Client: What surface of the target does the binder cover?

Consultant: The target is a bacterial HEPN domain-containing protein, and the 65-residue minibinder lies across several of its helices and a neighbouring loop. All structures and changes in binding here are computed, not measured.

Client: The target sequence is: MFLKIKLLKYYKMFEKFIFSDGQVEKYYKSASRDFKIANQAEETEVNFRFCYDALLKLAIAVCAKNNLRIKSRQGHHIKLIDKLAEIFRNDDIKIIGQEMRSKRNWDLYGGGILISKKEAAEYLKWTADIFRQGDDYLHKHKRLL

The starting binder is: MTLEEELAEIKAEMARLQAEADRVEKRRRQGKGPKETLMLLPIDGELDALQDYKERVEKAIAEQQ

Each candidate edits the parent, the best design so far. Binder A49, in the second helix, rests against target N105, L108 and Y109. Characterise the predicted outcome of A49L.

Consultant: Severely impaired binding, with no reliable pose. The space probably fits a methyl group but not leucine.

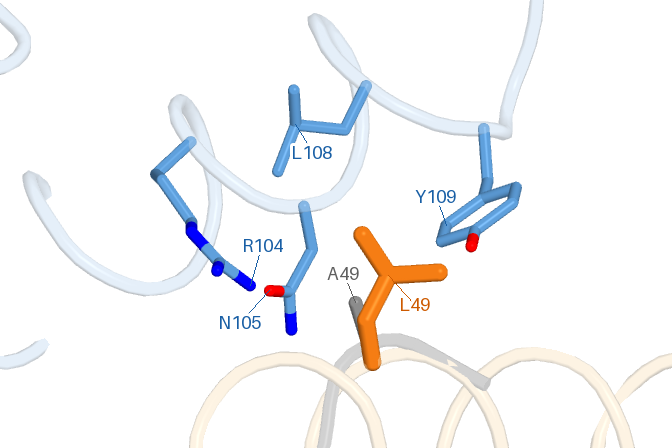
A49L beside target N105, L108 and Y109, with the old side chain gray, the new one orange and target residues blue. Throughout, dashed lines are the polar contacts of just the one model drawn; some don't hold up in repeat predictions, and the text doesn't count them.

Client: The backbone of binder G45 hydrogen-bonds to target H77 and R104. Where does G45I stand relative to the parent?

Consultant: Ahead in predicted binding, so it becomes the parent. Isoleucine packs against target Y52, L56 and H77, and neighbouring contacts rearrange. It probably fills hydrophobic space that glycine leaves empty.

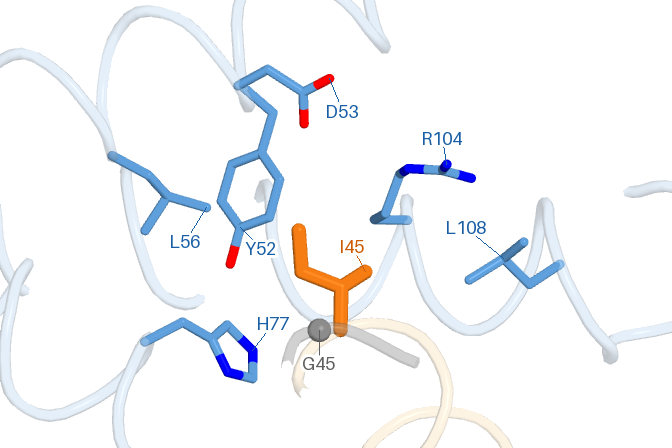
G45I among target Y52, L56, H77 and R104.

Client: Binder L47 only grazes target Q74. Is L47S expected to keep, gain or lose binding?

Consultant: Likely to lose binding. Serine makes no lasting contact, and binder L41 and I45 lose some packing. Leucine may support the helix better than serine does.

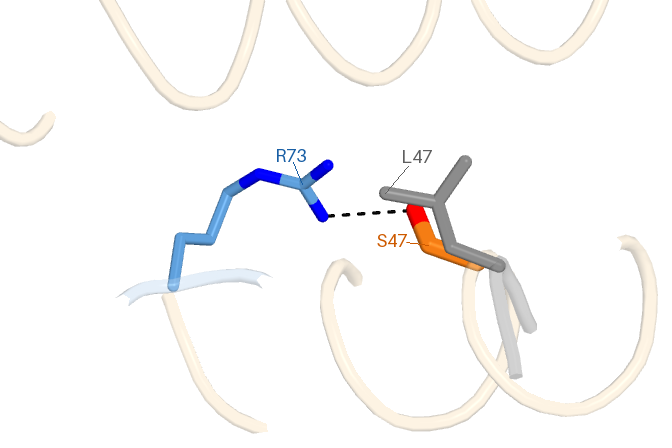
L47S near target R73.

Client: Binder R56 lies against target W106 and hydrogen-bonds to the backbone of target Y109. Should I expect R56H to leave binding intact, or change it?

Consultant: Expect a large change for the worse. Histidine keeps neither contact, presumably lacking arginine's reach.

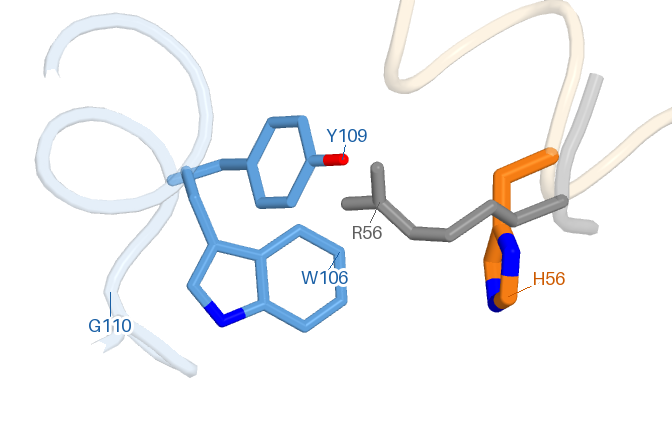
R56H with target W106, Y109 and G110.

Client: Binder Y53 packs against target Y109. What is the predicted outcome of Y53F?

Consultant: Greatly impaired binding, and no dependable pose. Only a hydroxyl is removed, and it has no evident hydrogen bond to the target, so the contacts don't explain this.

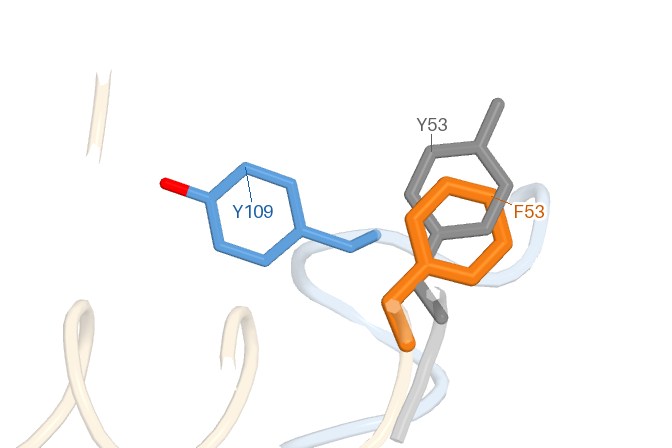
Y53F next to target Y109.

Client: Binder D44 sits against the target loop from Q74 to H77, hydrogen-bonding to its backbone and to H77. Where does D44L stand?

Consultant: Ahead of the parent in predicted binding, so it is carried forward with G45I. Leucine packs against target I70, S72, Q74 and I78. Binder I45 loses some packing, but binder Q18 now engages target S72 and R73, and binder D22 forms a salt bridge with that arginine. Covering the target's isoleucines seems to outweigh the lost hydrogen bonds.

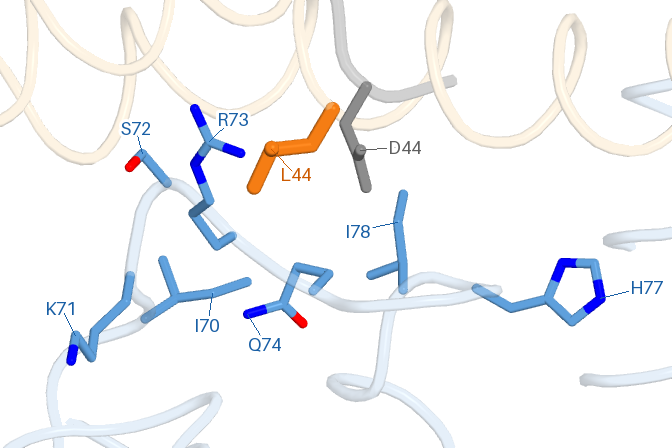
D44L with target I70, S72, Q74, H77 and I78.

Client: Binder E46 both touches and hydrogen-bonds to target Y109. Is E46L likely to keep, gain or lose binding?

Consultant: It is predicted to lose a great deal. Leucine packs against target L108 and Y109, but the hydrogen bond goes, as do the binder's contacts with target R73. The tyrosine probably needs a polar partner here.

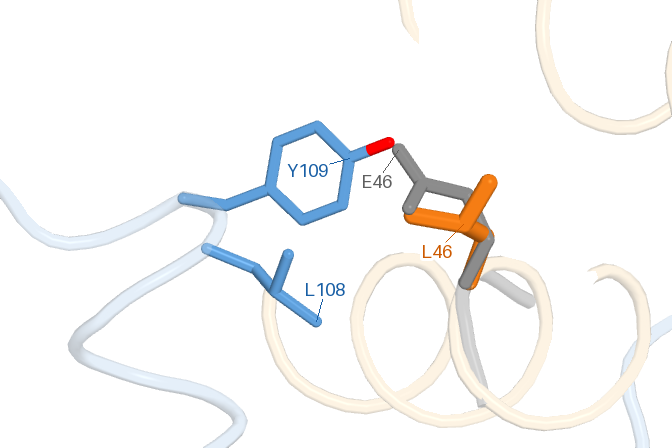
E46L beside target L108 and Y109.

Client: Binder L40 rests on target S72. Would L40V leave binding intact, or change it?

Consultant: The prediction is a sharp change for the worse. Valine still touches that serine, but salt bridges from binder D22 to target R73 and binder R28 to target E15 disappear. A shorter, beta-branched side chain may seat the helices differently.

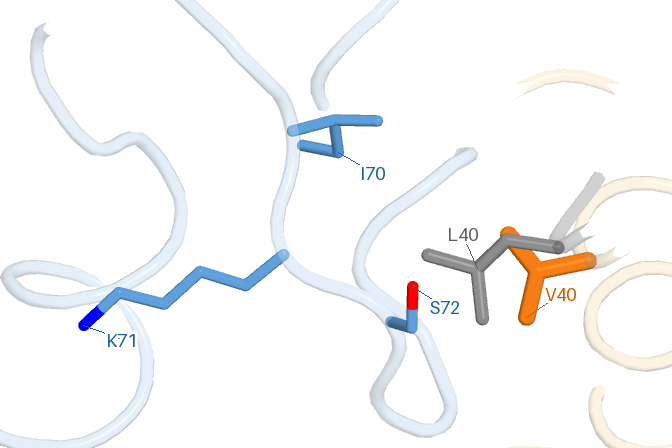
L40V with target I70, K71 and S72.

Client: Binder I45 now packs against target L56 and I78. Characterise the outcome of I45F.

Consultant: Heavily impaired binding is predicted, without a trustworthy pose. The space that takes isoleucine is probably too tight for a rigid ring.

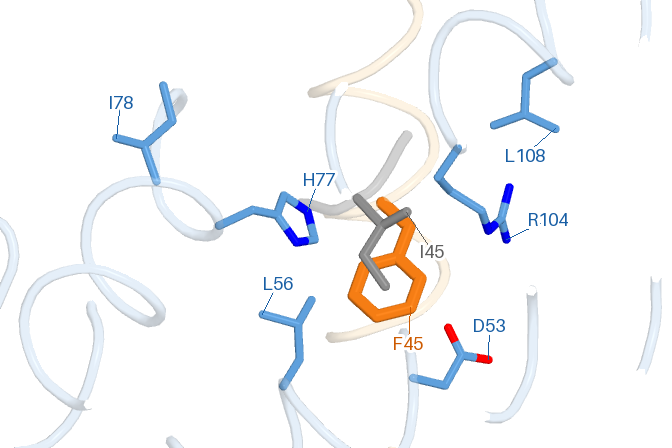
I45F among target L56, H77, I78 and L108.

Client: Binder L41 contacts target L56, K57 and I60. Where does L41V stand?

Consultant: Far behind the parent in predicted binding. Valine reaches only target L56, and binder D48 loses its hold on target I78. Spanning this patch appears to take leucine's length.

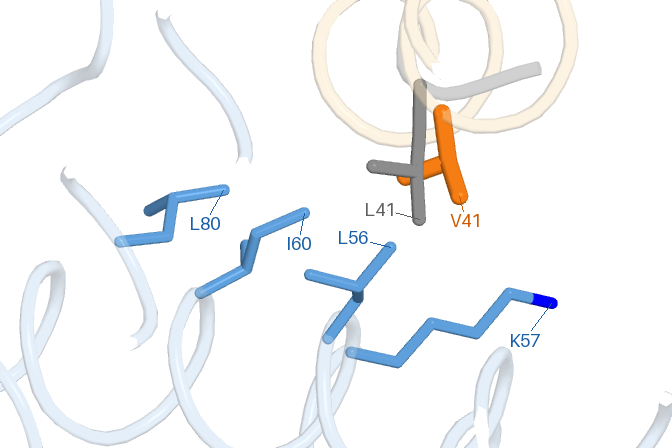
L41V with target L56, K57, I60 and L80.

Client: Binder D48 forms a salt bridge with target R101 and hydrogen-bonds to target H77, N105 and the I78 backbone. Is D48K expected to keep, gain or lose binding?

Consultant: Likely to lose much of it, and no convincing pose emerges. Lysine would put positive charge beside the arginine, and it cannot accept hydrogen bonds as aspartate does.

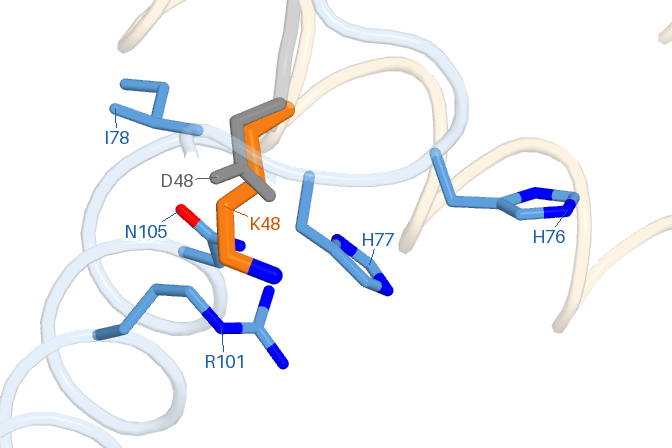
D48K laid onto the parent's pose, with target H77, I78, R101 and N105.

Client: In the first helix, binder R29 pairs with target E15 but lies near the positive target R69 and K71. Should I expect R29E to change binding?

Consultant: Expect it to stay about intact, so the parent remains. Glutamate now faces the like charge of target E15, while binder E25 gains a salt bridge with target K71. On this mixed-charge surface, gains and losses plausibly cancel.

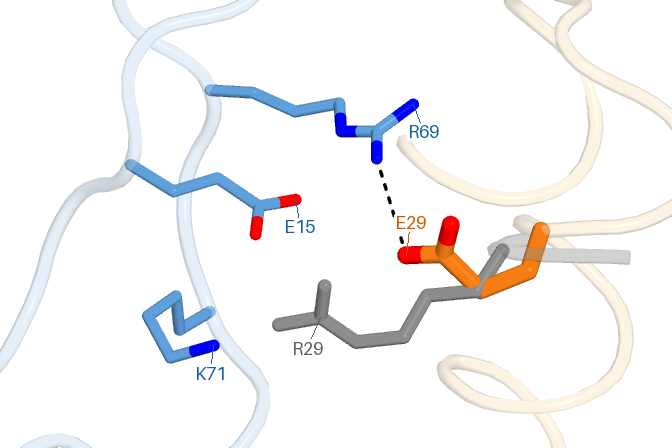
R29E near target E15, R69 and K71.

Client: Binder E25 hydrogen-bonds to the side chain and backbone of target S72. What is the predicted outcome of E25I?

Consultant: Strongly impaired binding, with the pose left uncertain. Isoleucine's side chain cannot hydrogen-bond, which probably leaves the loop's polar groups unsatisfied.

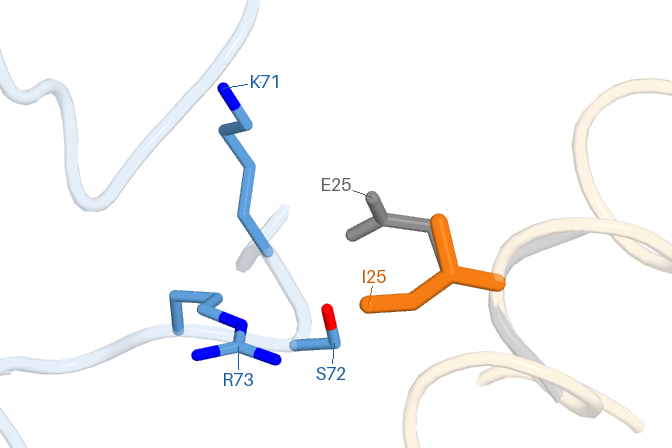
E25I placed on the parent's pose, with target K71, S72 and R73.

Client: Binder A21 just brushes target S72. Where does A21N stand?

Consultant: Far behind the parent, by prediction. Asparagine hydrogen-bonds to that serine, and binder Q51 to target Q74, but binder Q18 loses target S72 and R73, and binder D22 loses its salt bridge. The new bonds seem to displace a better arrangement.

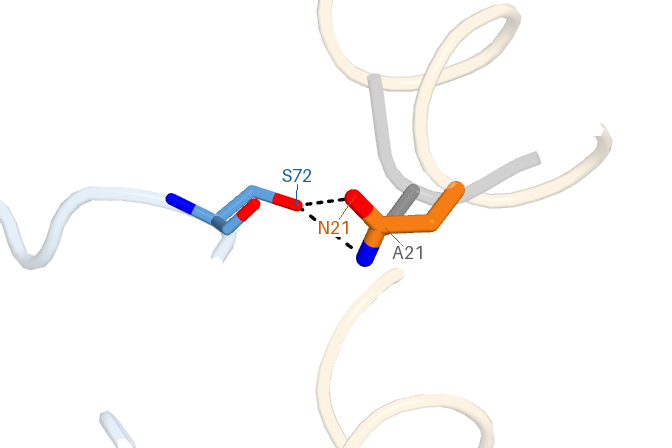
A21N beside target S72.

Client: Binder D52 forms a salt bridge with target R101 and hydrogen-bonds to target N105. Is D52R likely to keep, gain or lose binding?

Consultant: A large loss is predicted, and no credible pose. Arginine facing arginine would turn attraction into repulsion.

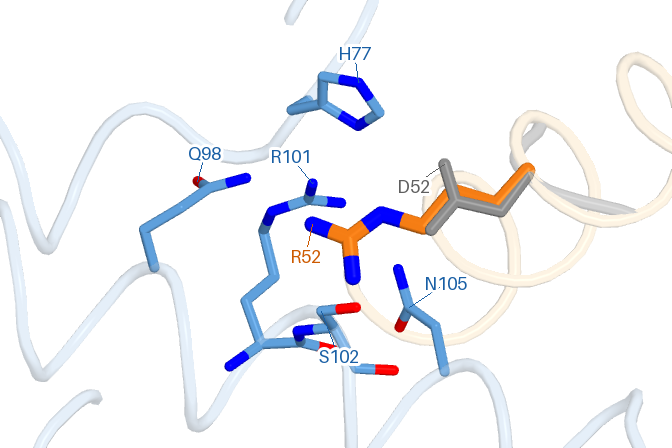
D52R overlaid on the parent's pose, with target H77, R101 and N105.

Client: Back to binder A21 and its light touch on target S72: would A21S leave binding intact, or change it?

Consultant: Expect it to become much worse. Serine hydrogen-bonds to the backbone of target S72, and the same binder Q18 and D22 contacts vanish as with asparagine. Since serine is small, the trouble may be a competing hydrogen bond more than bulk.

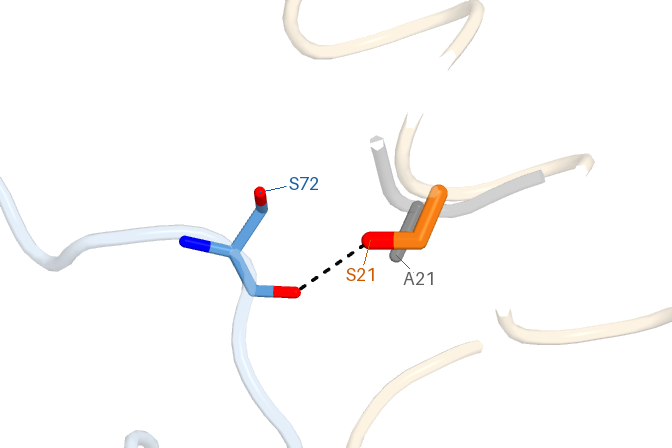
A21S beside target S72.

Client: Which design is best overall?

Consultant: The one carrying G45I and D44L. Its predicted binding is far better than the starting binder's, and its interface is modelled with confidence.

Its sequence is: MTLEEELAEIKAEMARLQAEADRVEKRRRQGKGPKETLMLLPILIELDALQDYKERVEKAIAEQQ

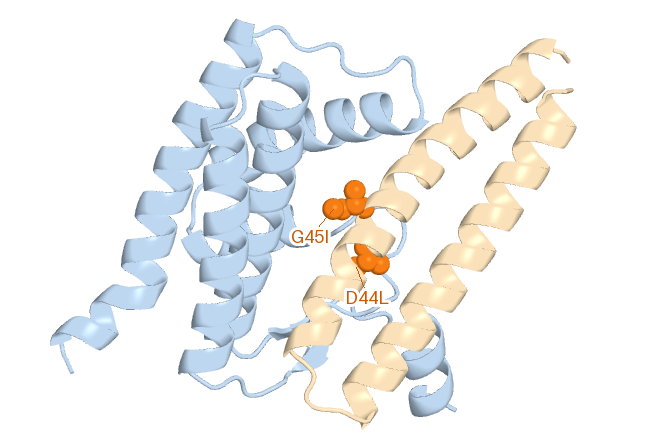
The final complex, with the target pale blue, the binder pale orange and the side chains changed by G45I and D44L as orange spheres.

Client: What does this target want from a binder?

Consultant: The predictions favor an aliphatic centre on the second helix: binder L41, L44 and I45 covering target L56, I60, I70 and I78, with binder L40 alongside. Fit matters, so they disfavor valine at binder 40 or 41, phenylalanine at 45, and leucine in place of the small A49.

Around that centre, they favor acidic binder D48 and D52 facing target R101 and N105, and penalise positive charge at either position. Near target Y109 and W106, they favor binder E46 for its hydrogen bond and R56 for its reach. Binder Y53 and L47 are also worth keeping, for less clear reasons.

On the first helix, they favor polar binder Q18, D22 and E25 against target S72 and R73, while binder 29 tolerates either charge. Avoid a hydrophobic replacement for binder E25, and keep alanine at binder 21, where an added hydrogen bond comes at the expense of neighbouring contacts.